The target is a DUF4926 domain-containing protein from Cyanophyceae.

Target sequence: MIEPSLNDLVELLVNLPEYNLAIGNKGRIIDSLDESHFEIEFIEGVEEATDSCVLSTEQFIVVWQAETEEWLSTTDKLMAIVNNLPEEKREEILNFAQFLLQKI

Starting binder sequence: MELTPEERLKRLMRKLKNYAEFYASIPKMKEGLFEEADAIIEEIKKAGGREREELIAKLRQVRDNLEMLVELAELAERKMKQLVKEIEEAIKEL

This is the structural model for those sequences.
Amino acid sequence: MIEPSLNDLVELLVNLPEYNLAIGNKGRIIDSLDESHFEIEFIEGVEEATDSCVLSTEQFIVVWQAETEEWLSTTDKLMAIVNNLPEEKREEILNFAQFLLQKI
Amino acid sequence: MELTPEERLKRLMRKLKNYAEFYASIPKMKEGLFEEADAIIEEIKKAGGREREELIAKLRQVRDNLEMLVELAELAERKMKQLVKEIEEAIKEL
């Protein structure tokens, strides 16, 4: 599991309609508030009054890690998302993946 | 607790420095992506079928990451301009 840190680039895992943000929206960690809460500035939330949000580590994934200067692979992103899902949703993902394997 | 004008100014300067440092780092991030793209294109020349399709998908991901960096650079420029204005206003409050 990748631990978030300052300047990491991230992708949103939840909808935040009060900020006009949705799953998949991208941003940058601009401040670390504590071990599990980070201030993130999103590209899509580009209104002067509401440019940043404080989010917990379950609400986003790191897609580029500043410390290593590396982009997450598709597999890494998928595993990060799965690790944040309840078991019922993991089973749904497995079923869909099995469907996709039959389509190869 | 309210910040003093001096404390607010320090926070604004720190924010500006952070954006400036991030903005300055973007060319290196782009260079890495272009190097990755070049490597993928060389592998595409040798590949066919499914292997070639997978390489093309990886190349599209590199393109998407490059687009993200362009958008973040534009955002950082706007934020730096905004912060310069906020810093002037904070100076007037001294």

All structures and binding effects here are computed predictions that only experiments could confirm.

What happens if the binder changes from M to F at position 68, where methionine touches the target's L9, K26 and W71?

Result: The candidate is more likely to bind, by the model, and becomes the best design so far. F68 keeps those contacts and adds the target's G27 and I43. A broad, rigid ring probably fills this largely nonpolar patch better than a flexible chain.

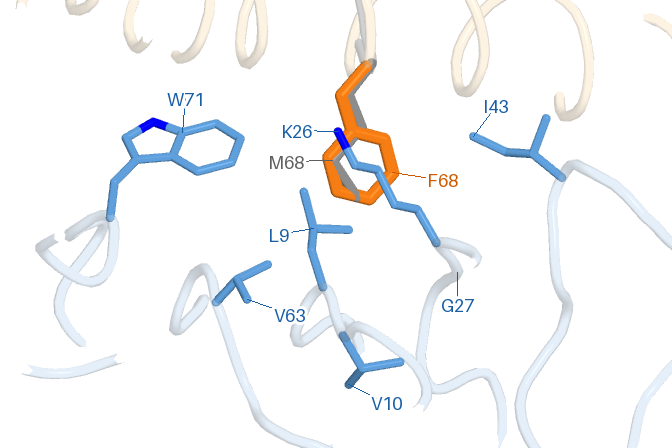
M to F at position 68, with the old side chain gray, the new one orange and target residues, including L9, K26, I43 and W71, blue. Dashes in these pictures mark polar contacts in a single prediction; a bond that most other predictions lack is treated as absent in the text.

Binder N65 rests against the target's W71. How does N to V at position 65 fare?

Result: The modelled interaction gets weaker, so N65 stays. Valine reaches the target's L9 and W64 as well as W71, but binder F68 loses W71, and the binder's salt bridge to E69 and hydrogen bond to T74 disappear. These losses may outweigh the gains.

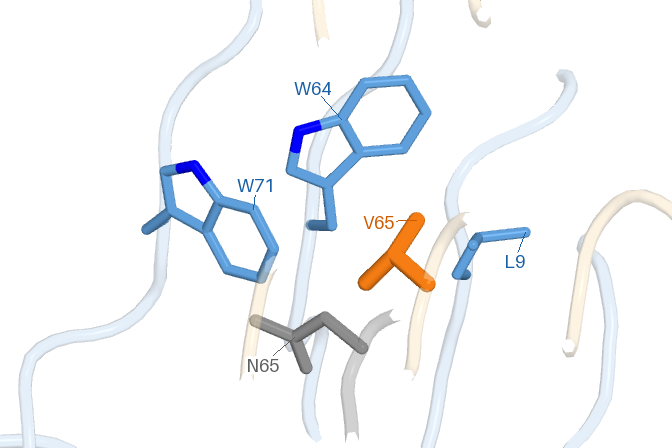
N to V at position 65, beside target L9, W64 and W71.

Binder F68 lies against the target's L9, K26, G27, I43 and W71. What follows from F to A at position 68?

Result: Binding becomes much less likely, by the model, and F68 is retained. Alanine only grazes the target's K26 and I43, and the binder shifts position, suggesting that the ring serves as an anchor.

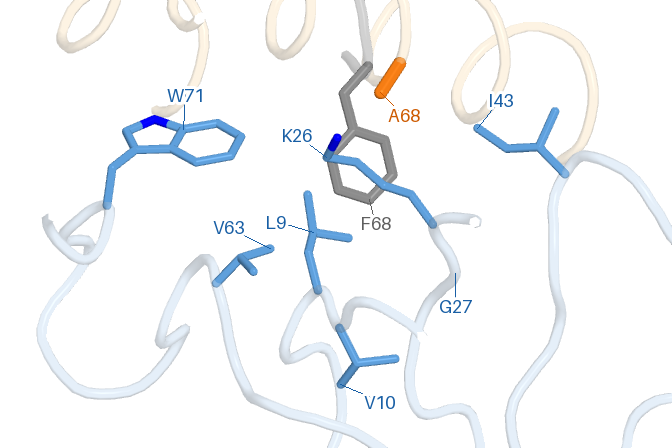
F to A at position 68, among target L9, K26, I43 and W71.

Binder P27, in the first helix, has no lasting contact with the target. What does P to M at position 27 do?

Result: The candidate is far less likely to bind, by the model, and is dropped. It cannot be placed reliably on the target. Contacts do not explain this, though proline may shape the helix in a way the interface needs.

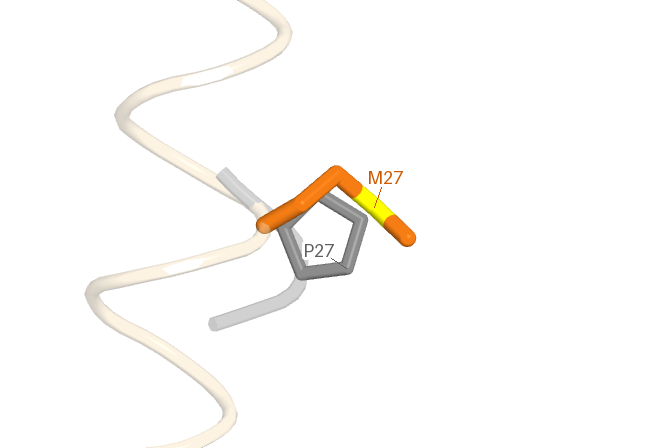
P to M at position 27, with no target residue close enough to draw.

Binder Y19 hydrogen-bonds to the target's E41, L33 and L69 touch its W71, and R78 makes no regular contact. What comes of combining Y to V at position 19, L to H at position 33, L to K at position 69 and R to Y at position 78?

Result: The modelled interaction gets much weaker, with no dependable binding position, and all four are discarded. Polar replacements around the target's W71 could be costly, but no mutation is tested alone.

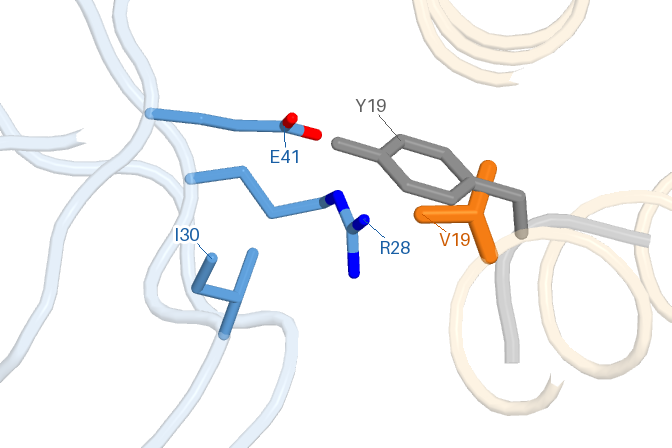
Y to V at position 19, near target R28, I30 and E41.

Binder A76 makes no sustained contact with the target. What about A to Y at position 76?

Result: The modelled interaction gets stronger, making this the best design so far. Y76 lies against the target's R28 and hydrogen-bonds to it, although binder L75 and K79 stop resting on the target's E41. Tyrosine's long reach and polar tip probably suit this charged surface.

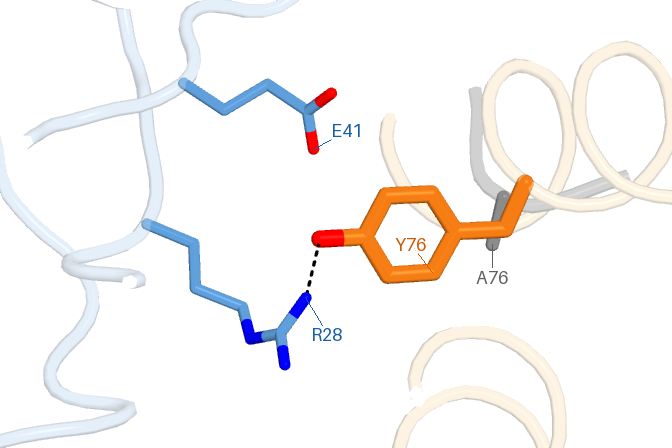
A to Y at position 76, beside target R28 and E41.

Binder N65 touches the target's W71, E71 forms a salt bridge with its K26, L72 meets its L9 and I43, and L75 also meets I43. How does the binder respond to N to T at position 65, E to Q at position 71, L to F at position 72 and L to M at position 75?

Result: By the model, it is much less likely to bind, and none is kept. F72 additionally reaches the target's G27 and R28, but neutral Q71 loses the salt bridge, and binder F68 leaves the target's V63. Lost charge or crowding could be responsible.

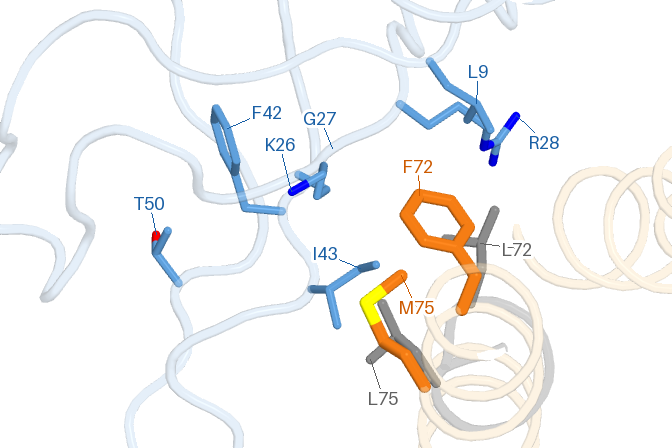
L to F at position 72 and L to M at position 75, near target L9, G27, R28 and I43.

Binder F22 contacts the target's N7, L9, R28 and W64; D64 brushes its K26, L69 touches its W71, and L75 its I43. What is the effect of F to K at position 22, D to P at position 64, L to Y at position 69 and L to M at position 75?

Result: The modelled interaction gets far weaker, no convincing placement emerges, and the set is dropped. Lysine near the target's positive R28 and proline midway along the second helix are both plausible causes.

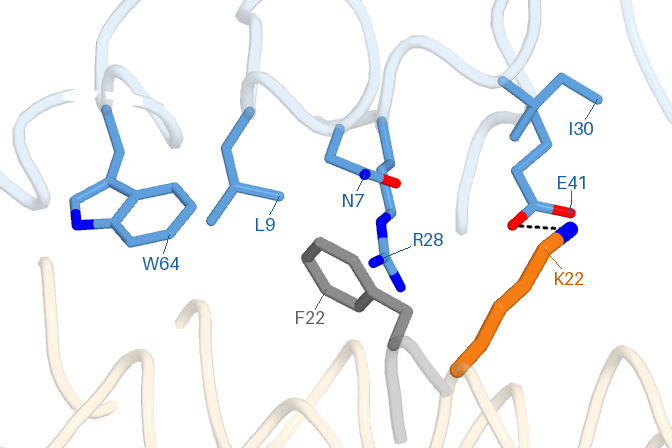
F to K at position 22, near target N7, L9, R28 and W64.

Binder L75 sits against the target's I43. What does L to F at position 75 do alone?

Result: The modelled interaction is essentially unchanged, so L75 stays for now. The ring adds the target's E41, but binder E71 leaves I43 and approaches the similarly charged E44, perhaps cancelling the gain.

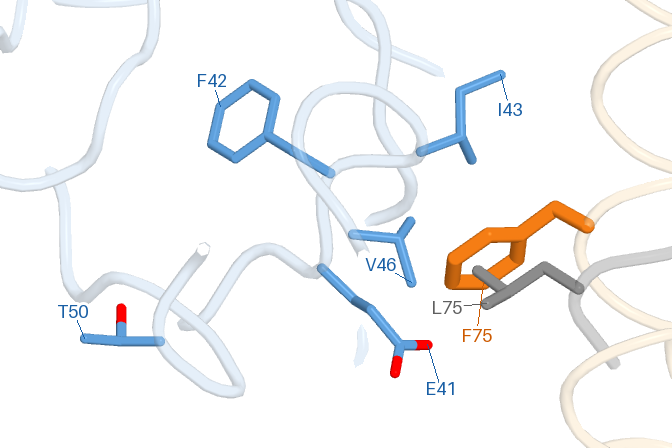
L to F at position 75, beside target E41 and I43.

Binder Y19 hydrogen-bonds to the target's E41 and L75 touches its I43, while S25 and K81 have no regular partners. What if Y to D at position 19, S to E at position 25, L to F at position 75 and K to P at position 81 come together?

Result: This candidate is more likely to bind, by the model, and all four mutations enter the best design so far. D19 forms a salt bridge with the target's R28, despite lying near its negative E41. Binder K15, F75 and Y76 now engage E41, while E25 and P81 remain out of contact. Better charge pairing may help, but no single mutation can take the credit.

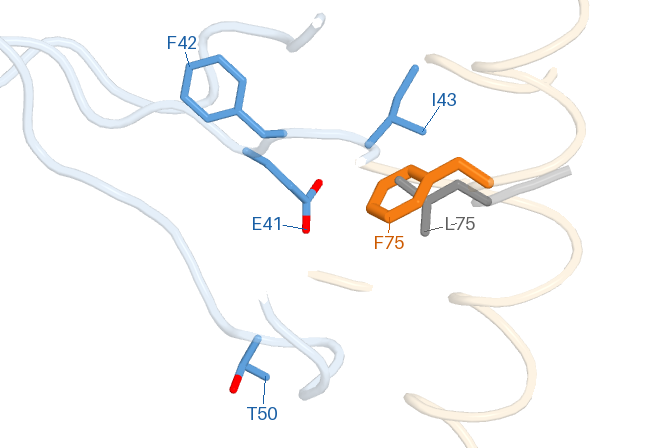
L to F at position 75, near target E41, F42, I43 and T50.

Binder D19, K28 and K79 form salt bridges with the target's R28, E69 and E41, respectively, and E86 skims its A49 and T50. Where do D to F at position 19, K to R at position 28, K to E at position 79 and E to F at position 86 lead?

Result: The modelled interaction gets much weaker, and the candidate is set aside. Binder R28 keeps the bridge to the target's E69, but positions 19 and 79 lose theirs. The binder shifts, and its F68 leaves the target's I43 and V63. New salt bridges elsewhere apparently cannot compensate.

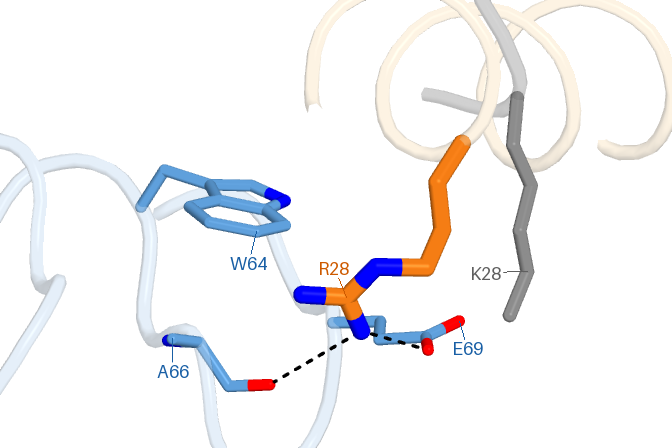
K to R at position 28, beside target W64, A66 and E69.

Binder E88 has no steady partner on the target. What happens with E to D at position 88?

Result: Binding is about as likely as before, by the model, and E88 remains. Aspartate keeps the charge and also stays off the target, which probably explains the tie.

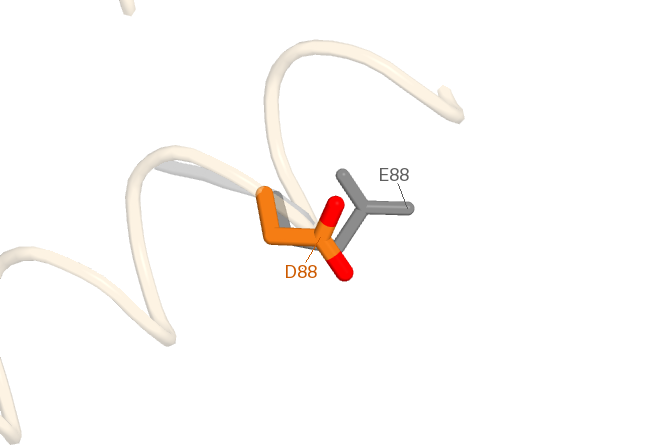
E to D at position 88, with no target residue close enough to draw.

Binder K79 pairs with the target's E41 and touches its A49, E86 grazes its A49 and T50, and I40 and R63 make no lasting contact. How do I to L at position 40, R to A at position 63, K to A at position 79 and E to Q at position 86 fare together?

Result: The modelled interaction holds roughly level, and they are not adopted. A79 loses the lysine's contacts, suggesting that this salt bridge is dispensable, perhaps because binder K15 also pairs with the target's E41.

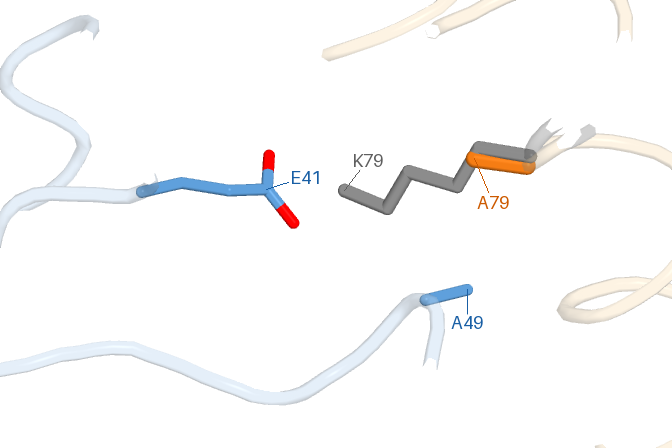
K to A at position 79, near target E41 and A49.

Binder E86 only brushes the target's A49 and T50. What does E to L at position 86 bring?

Result: There is little change in the modelled interaction, so E86 stays. Leucine makes the same glancing contact, probably burying too little surface to matter.

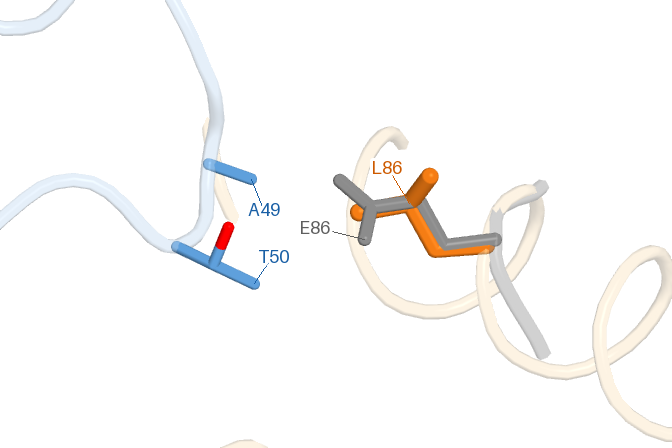
E to L at position 86, near target A49 and T50.

Binder F68 now touches the target's L9, K26, I43, V63 and W71. What about F to H at position 68?

Result: The candidate is less likely to bind, by the model, and F68 is kept. Histidine retains only the target's K26 and W71. Its smaller, more polar ring seems a poorer match for the nonpolar L9, I43 and V63.

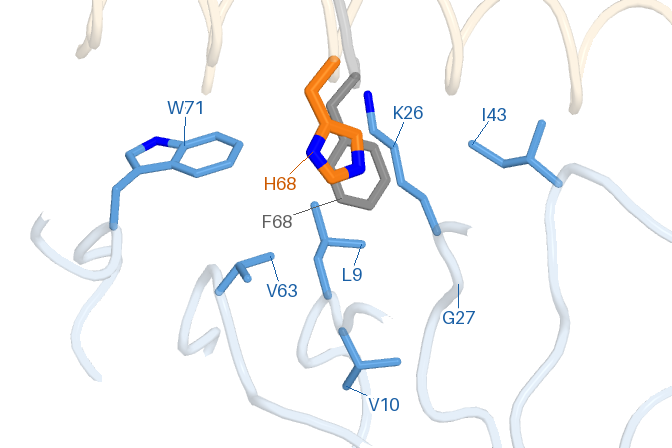
F to H at position 68, among target L9, K26, I43, V63 and W71.

Binder F22 rests on the target's N7, L9 and R28. What follows from F to V at position 22?

Result: The modelled interaction stays about the same, and F22 remains. Valine keeps only the target's R28, and binder F68 and Y76 also lose contacts. The contacts do not explain the tie, but a ring appears optional here.

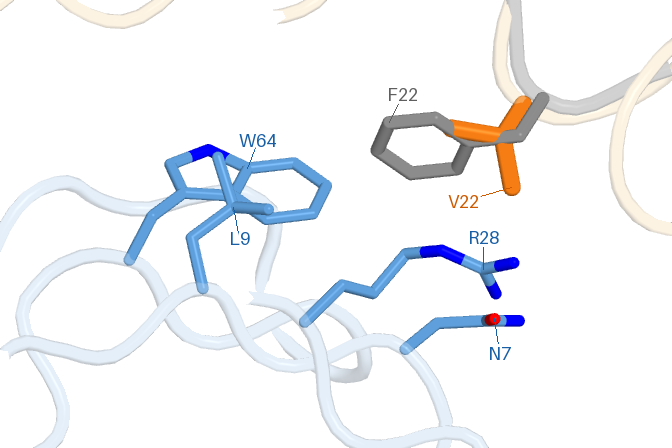
F to V at position 22, near target N7, L9, R28 and W64.

The best design overall carries Y to D at position 19, S to E at position 25, M to F at position 68, L to F at position 75, A to Y at position 76 and K to P at position 81. By the model, it is far more likely to bind than the starting design.

Final binder sequence: MELTPEERLKRLMRKLKNDAEFYAEIPKMKEGLFEEADAIIEEIKKAGGREREELIAKLRQVRDNLEFLVELAEFYERKMPQLVKEIEEAIKEL

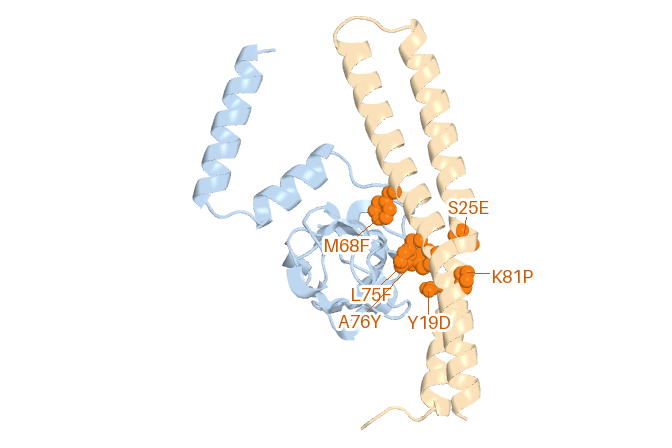
The whole final complex, with the target pale blue, the binder pale orange and side chains that differ from the start as orange spheres.

What does this target want from a binder? The predictions favor a large, nonpolar ring at binder position 68, against the target's L9, I43, V63 and W71, and tyrosine at position 76, hydrogen-bonding to its R28 and E41. Nonpolar binder residues surround these: M29 on the target's W64, L33 and L69 on its W71, and L72 and F75 on its I43. The best design also pairs opposite charges, setting binder K15, D19, K28 and E71 against the target's E41, R28, E69 and K26, though these pairs are not tested singly. Binder positions 22, 75, 79, 86 and 88 tolerate some change. The predictions argue against a small or polar residue at position 68, valine at 65 and methionine in place of proline at 27.